A nanobody against a cadherin domain of human cadherin-6

A tyrosine lies on one of the β-strands of this cadherin domain from human cadherin-6, with a tryptophan and an isoleucine nearby, and this is the surface the nanobody faces. All the structures and binding outcomes that follow come from computation, and none has been measured.

Target sequence: SKLAYILQIREDAQINTTIGSVTAQDPDAARNPVKYSVDRHTDMDRIFNIDSGNGSIFTSKLLDRETLLWHNITVIATEINNPKQSSRVPLYIKVLDVNDNAP

Starting nanobody: QVQLVESGGGLVQAGGSLRLSCAASGRTFSTLAMAWFRQAPGKEREFVAAVPGSPFTEYADSVKGRFTISRDNAKNTVFLQMNSLKPEDTAVYYCAANDGSGPIYRAGDYNYWGQGTQVTVSS

The predicted pose of the binder on its target:
């Protein structure tokens, strides 16, 4: 099965704010440990990063919601013992308006 | 709160086409992830297509190439153009929206649902 996620982050988030995590699973019978990375071609400004071991996604730069409301980045999960084996997980990251308390 | 109302279902012969509409009201539509799910009798609700955020789309493999999801943020409406319909496409089709985080393909992660519209594809 394919995986894809919607994640959210406030527009005023500090650098290194965790926004969620990815579980990228290979349904093969022979399970292998994976390392996570961001496909940098999908995040040229390097706004997001991922913990290679646990898949936690966090900010690396301040956000600008007026420029871009949604980000579409791709996470790559690569088998540690078989680097030719990888999967791609799309993330759709919504930037939330901090002034969301209108009457 | 978001209210969703589907329309456009009906009876169609195999190979035919239908266009479903989902009108949304309430919260700001442009920030909602919108999706279509379907449920045949005796089966679990299954993912059909999503527009997580304009212009991005995701499709179930079973409908890819035949169905097209689109959204019109000015009209607060999501569409599902269904071409080359098969009897296996017979189901109640539900419009769904998510204003939070979660997997795109899982029905349990969508907060708002319409009442459903029946699509019946005859042989």

Residues are numbered sequentially along each chain, not by an antibody scheme. The tyrosine is the target's Y92, and its neighbors are W70 and I6. At the start, the binder's CDR3 runs along the target's N-terminal stretch from K2 to Q8, CDR2 lies against Y92, and CDR1 reaches L69, K94 and I6. Each step makes one or more swaps in the best design so far and is judged against it.

Step 1. A33S + P52Q + T57V + G102S is predicted to be very harmful. In the starting design, the binder's A33 and P52 rest on the target's I6, P52 also meets Y92, T57 grazes Y92, and G102 shares a main-chain hydrogen bond with I6. The variant has no reliable binding pose. Putting polar groups around a hydrophobic isoleucine may be the trouble, but the four swaps cannot be separated.

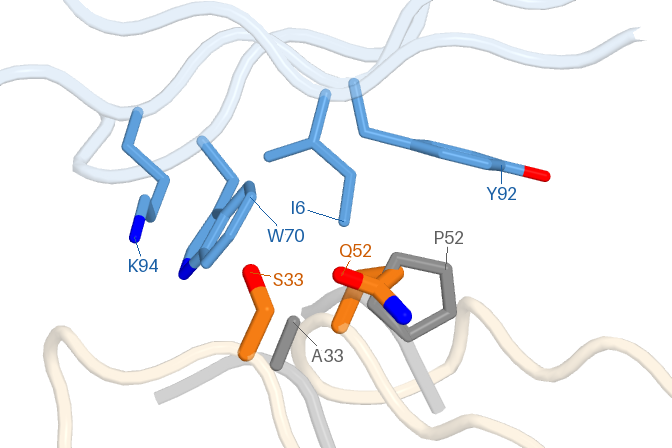
P52Q and A33S beside the target's I6, W70, Y92 and K94, with old side chains in gray, new ones in orange and target residues in blue. Here and below, any dashes link polar atoms that lie close in one sampled model; the description keeps to bonds found in a majority of the models.

Step 2. G100F, in CDR3, is computed to be unfavorable. The glycine lies at the fringe of the target's I6, Q8 and K94, and the phenylalanine only brushes Q8. The ring finds nothing to bury itself against, so the loop probably gives up glycine's conformational freedom for no return.

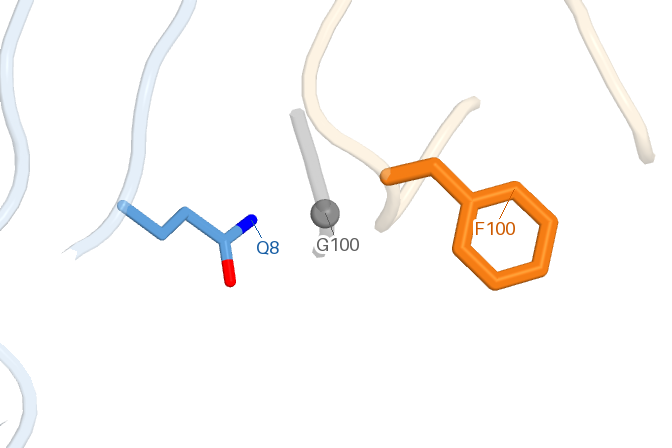
G100F with the target's Q8.

Step 3. N98M, also in CDR3, is predicted to be helpful. The asparagine hardly reaches the target's I6 and K94, whereas the methionine settles against I6. A flexible nonpolar side chain suits an isoleucine better than an amide does, and that seems to outweigh the loss of a hydrogen bond from the binder's D99 backbone to the target's Q8. This becomes the best design so far.

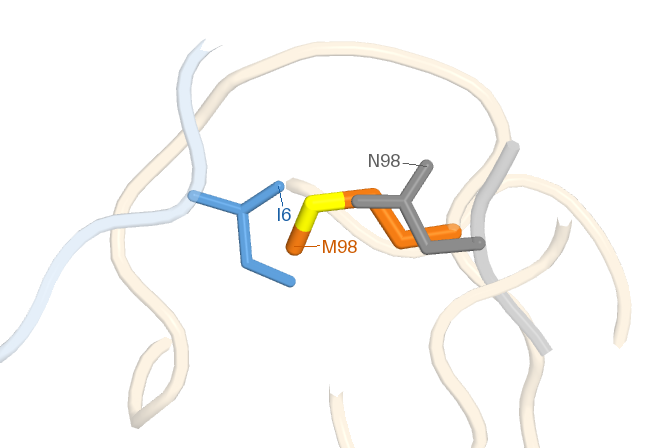
N98M with the target's I6.

Step 4. On its own, G102T is computed to be strongly unfavorable. The binder's G102 pairs backbone to backbone with the target's I6, and with threonine there, no dependable pose emerges. The likely reading is that the two chains run too close for a β-branched side chain, or that the loop needs a bend that comes most easily to glycine.

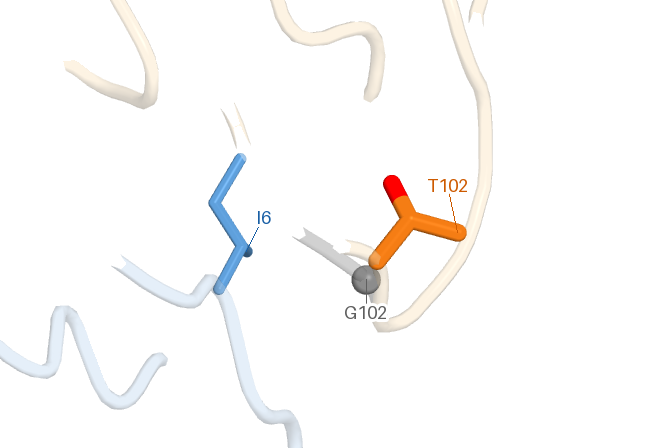
G102T with the target's I6.

Step 5. S101T + Y105F is predicted to be harmless but brings no gain, and neither swap is kept. The binder's S101 touches the target's L7 and hydrogen-bonds to the backbone of Q8; threonine trades that bond for packing across I6, L7 and Q8. F105 keeps the tyrosine's contacts with the target's K2 and L3 and adds A4. The extra packing may simply balance the lost bond.

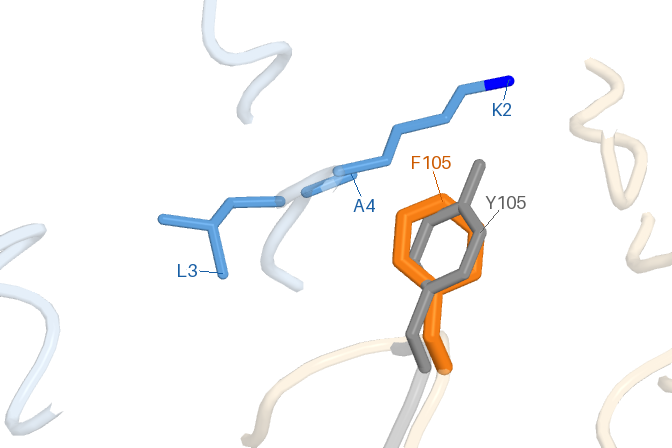
Y105F with the target's K2, L3 and A4.

Step 6. In CDR2, P52E is computed to be unfavorable. The proline sits on the target's I6 and Y92, and the glutamate reaches both of these and W70 as well. Wider contact is not enough, presumably because a carboxylate must shed water to lie among these largely nonpolar side chains and finds no positive partner there.

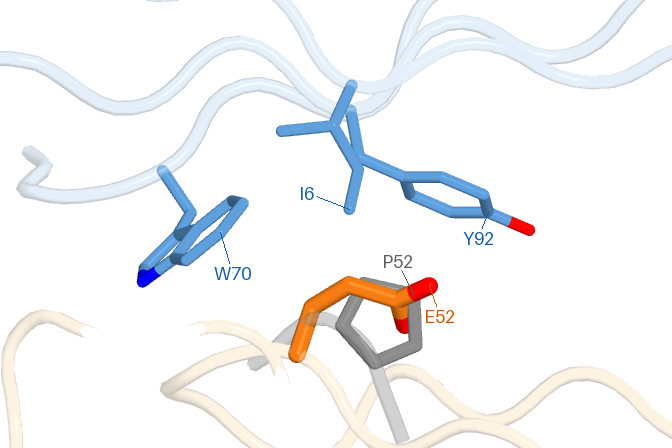
P52E with the target's I6, W70 and Y92.

Step 7. Y59F is computed to be neutral, so the tyrosine stays. This CDR2 residue only skims the target's K2, and the phenylalanine version makes a hydrogen bond to K2 through its own backbone. Such a bond needs no particular side chain, and the tyrosine hydroxyl appears to contribute little.

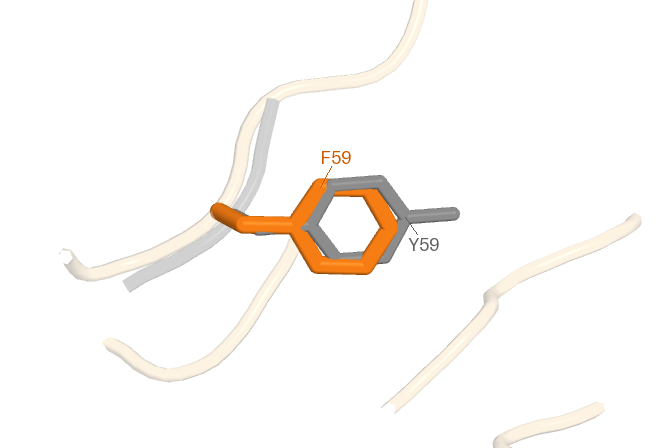
Y59F, with no target residue near enough to be drawn.

Step 8. Together, P52F + I104M is predicted to be very harmful. F52 adds the target's W70 to the proline's contacts with I6 and Y92, and the binder's T31 gains contact with the target's K94. In CDR3, M104 keeps the main-chain bond to the target's A4 and still touches A4 and I6, but loses the isoleucine's hold on Y5 and Y92. Either that poorer fit or the bulk of the ring at 52 could be responsible.

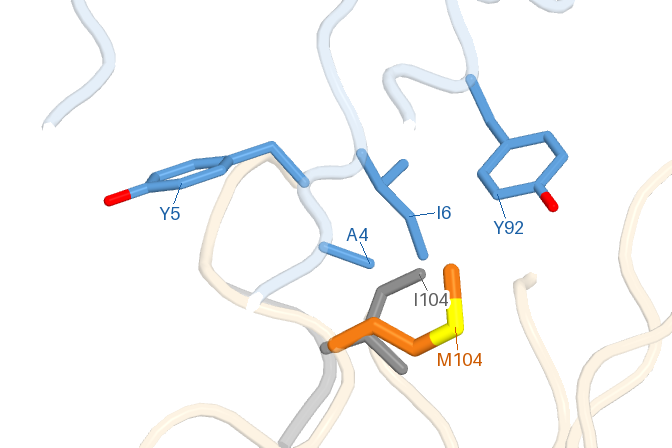
I104M with the target's A4, Y5, I6 and Y92.

Step 9. I104W alone is computed to be strongly unfavorable. The binder's I104 nestles among the target's A4, Y5, I6 and Y92 while its backbone bonds to A4. With tryptophan, the model cannot place the nanobody with any certainty. An indole is probably too large for this space and would push the paired backbones apart.

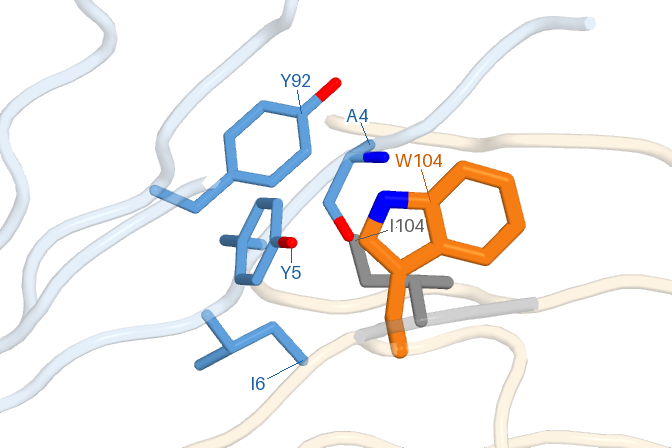
I104W with the target's A4, Y5, I6 and Y92.

Step 10. G102D + Y105S is predicted to be very harmful, leaving no trustworthy pose. The aspartate brings bulk and charge to the point where CDR3 pairs with the target's I6, and the serine removes the ring that lies on the target's K2 and L3. Step 4 makes position 102 a plausible culprit, though the serine may add to the damage.

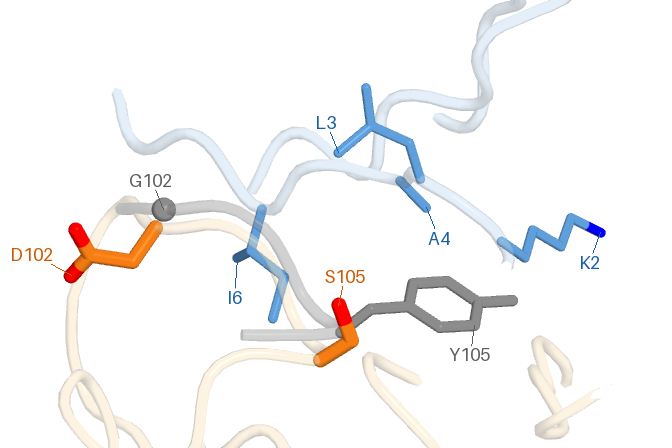
G102D and Y105S with the target's K2, L3, A4 and I6.

Step 11. The combination L32S + E58V + S101K + I104F is computed to be strongly unfavorable. The binder's L32 is marginal, just reaching the target's K94. E58, however, forms a salt bridge with the target's K2 and a hydrogen bond with Y92, and valine can make neither. S101 also gives up its hydroxyl beside the target's Q8, and position 104 again receives an aromatic ring. With no credible pose to inspect, the blame cannot be divided.

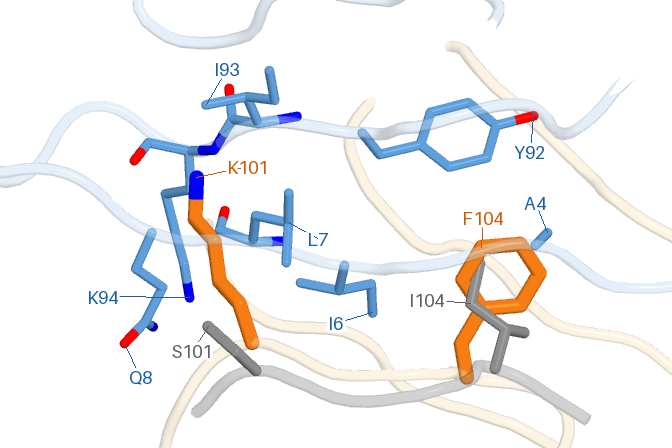
I104F and S101K, laid onto the earlier design's pose, with the target's A4, I6, L7, Q8, Y92 and K94.

Step 12. L32T + F56P + G102A + I104A is predicted to be very harmful, and the binding pose is again uncertain. Besides altering the peripheral L32, it removes the binder's F56 ring from the target's W70, N72 and Y92, adds a methyl group where G102 meets the target's I6, and trims away most of I104. Stripping hydrophobic surface from both CDR2 and CDR3 could well account for the result, though no swap is isolated.

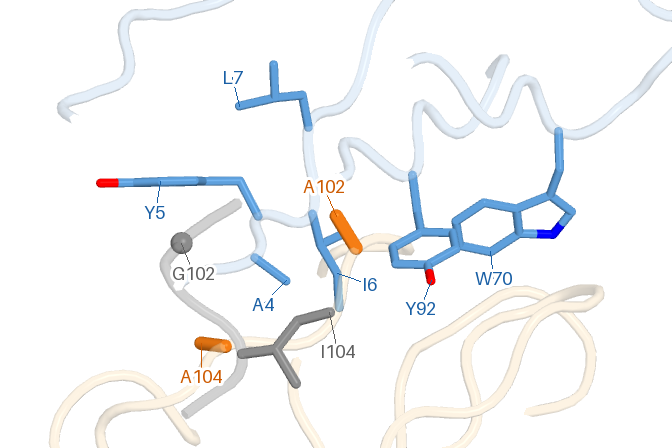
I104A and G102A, laid onto the earlier design's pose, with the target's A4, Y5, I6, L7, W70 and Y92.

Step 13. T31S + G53L + Y59W + G100I is computed to be unfavorable. S31 preserves the backbone bond to the target's K94, I100 stays as peripheral as the glycine, and W59 has no lasting contact. L53 spreads over the target's I6, W70, Y92 and K94, while the binder's P52 comes off I6. The binder's D99 regains its bond to the target's Q8, and the binder's K64 no longer sits near the like-charged K2. These contacts look mostly like gains and do not explain the outcome.

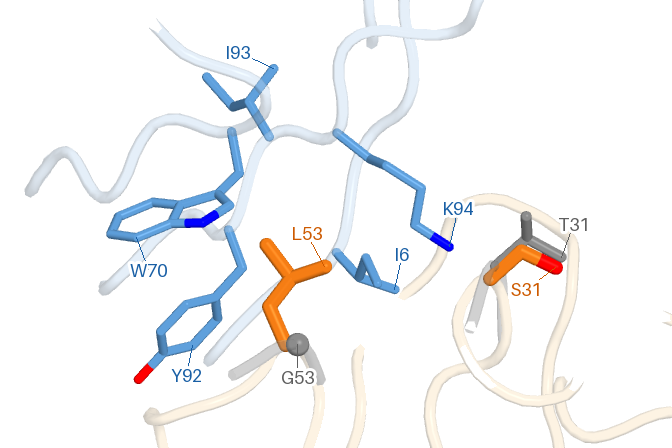
G53L and T31S with the target's I6, W70, Y92, I93 and K94.

Step 14. F56I + P103R is predicted to be helpful, and both swaps are carried forward. I56 keeps the phenylalanine's contacts with the target's W70 and Y92 but not N72, and R103 lies against the target's Y5 as the proline did. The binder's A33 leaves the target's I6, and P52 leaves Y92, so the gain is not a matter of more contact. Arginine can stack well on a tyrosine ring, and removing proline may ease the CDR3 backbone, but both ideas are conjecture.

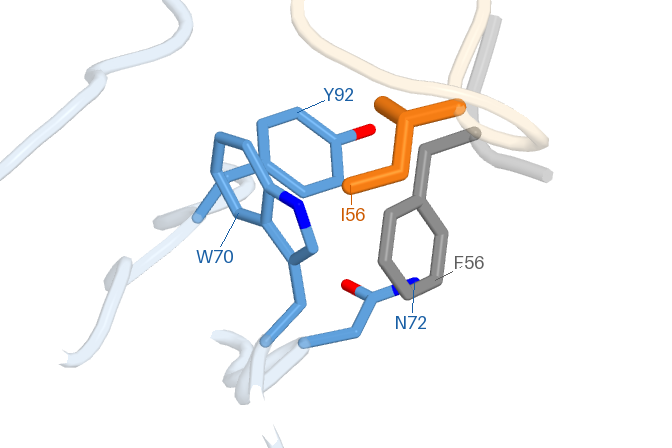
F56I with the target's W70, N72 and Y92.

Step 15. P52I + S54E + I56F + S101P is computed to be favorable, giving a new best design so far. Where the proline now touches only the target's I6, I52 spans I6, W70 and Y92, and the restored F56 recovers N72. E54, like the serine, makes no persistent contact. P101 rests on the target's Q8, giving up the serine's hydrogen bond and its contact with L7. I52 reaches the same residues as the glutamate and phenylalanine tried earlier, but without the charge or the large ring. That makes it an appealing explanation, although the credit belongs to the set.

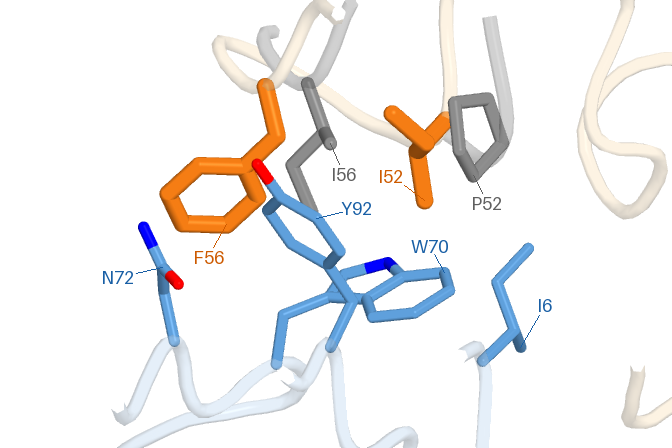
I56F and P52I with the target's I6, W70, N72 and Y92.

Step 16. I104V is predicted to be harmless, with no advantage, and the isoleucine is retained. Valine keeps the main-chain bond to the target's A4 and the packing on A4 and I6, but falls short of Y92. Since the methionine variant also lost Y92 and fared far worse, that contact alone is unlikely to be decisive. A compact, β-branched shape, well suited to an extended backbone, may matter more.

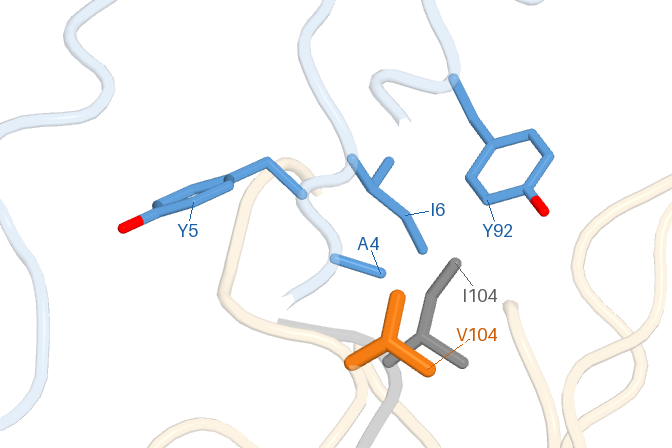
I104V with the target's A4, Y5, I6 and Y92.

Step 17. G102A by itself is computed to be unfavorable. The backbone hydrogen bond with the target's I6 survives, so the contacts show no obvious loss. Even a methyl group seems to crowd the site or strain the loop, which fits the much larger penalty for threonine in step 4.

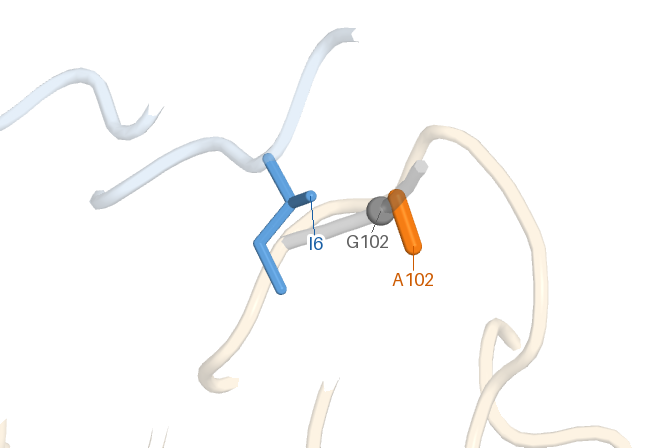
G102A with the target's I6.

Step 18. G53N + T57S + E58T + R103S is predicted to be harmful. N53 moves onto the target's W70 as the binder's F56 comes off it, S103 still touches the target's Y5, and the binder's T31 gains a backbone bond to the target's K94. S57 and T58 both lose touch with the target. The clearest casualty is E58's hydrogen bond and packing with the target's Y92, which threonine is probably too short to supply, though the other swaps may contribute.

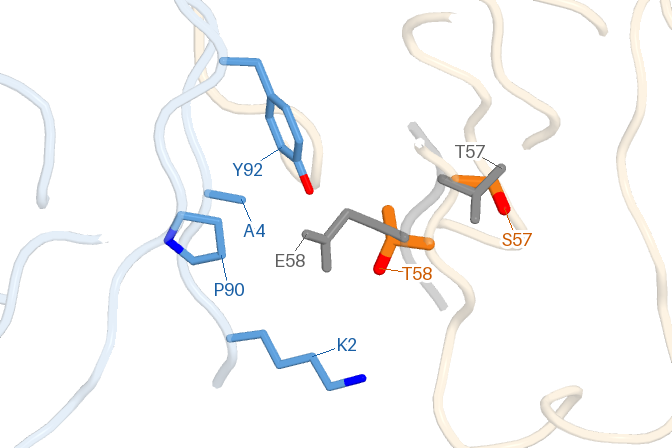
E58T and T57S with the target's K2, A4, P90 and Y92.

Step 19. Y59F, in this newer background, is again computed to be neutral and is not kept. Tyrosine and phenylalanine make the same hydrogen bond from the binder's backbone to the target's K2, which supports the view that the hydroxyl is dispensable.

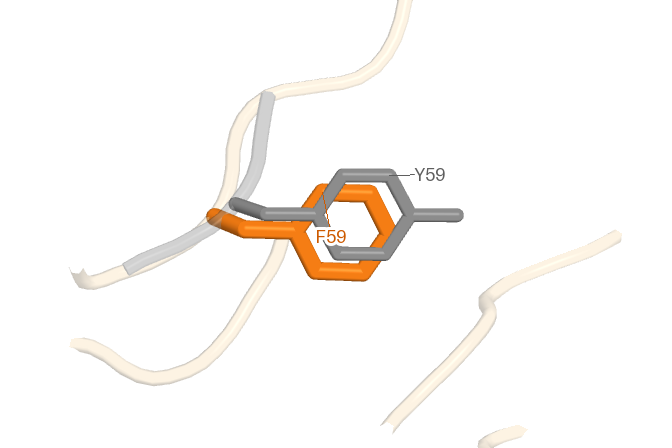
Y59F, which has no target residue within drawing distance.

The best design overall comes from step 15 and differs from the start by P52I + S54E + N98M + S101P + P103R, with position 56 back to phenylalanine. It is predicted to bind far better than the starting nanobody, and its interface is modelled with confidence.

Final nanobody: QVQLVESGGGLVQAGGSLRLSCAASGRTFSTLAMAWFRQAPGKEREFVAAVIGEPFTEYADSVKGRFTISRDNAKNTVFLQMNSLKPEDTAVYYCAAMDGPGRIYRAGDYNYWGQGTQVTVSS

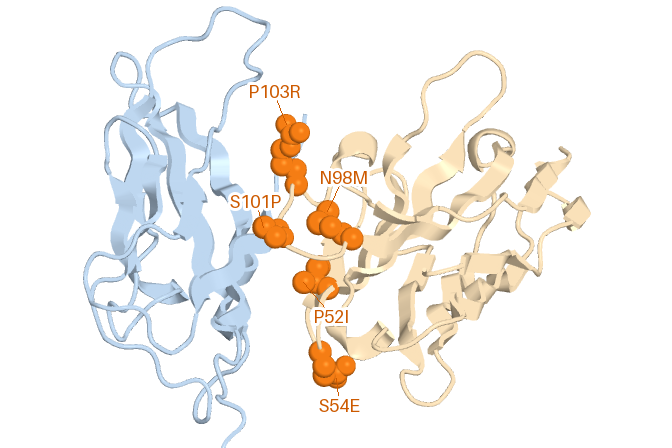
The whole final complex, with the target in pale blue, the binder in pale orange and the side chains that differ from the start as orange spheres.

The predictions favor a binder that pairs its backbone with the target's N-terminal stretch and covers the hydrophobic patch beside it. In CDR3, positions 102 and 104 make the main-chain bonds to the target's I6 and A4, with glycine preferred at 102 and isoleucine or valine at 104. Around them, R103 lies on the target's Y5, P101 on Q8, and an aromatic ring at 105 on K2, L3 and A4. Methionine at 98 is the one swap shown to help on its own, although its contact with I6 is not prominent in the final model.

In CDR2, the favored designs put nonpolar side chains over the target's I6, W70 and Y92, with isoleucine at 52 and phenylalanine or isoleucine at 56. Polar partners complete the interface: the binder's E58 hydrogen-bonds to Y92, while the framework's D61 forms a salt bridge with the target's K2, which also takes hydrogen bonds from the binder's Y105 and the backbone of Y59.

The predictions argue against any of the side chains tried at 102, a large aromatic at 104, a negative charge at 52 and bulk at 100. With less certainty, since those swaps came in groups, they also discourage shortening E58 or replacing I104 with methionine or alanine. On this surface, a side chain's shape and polarity appear to count for more than how many target residues it can reach.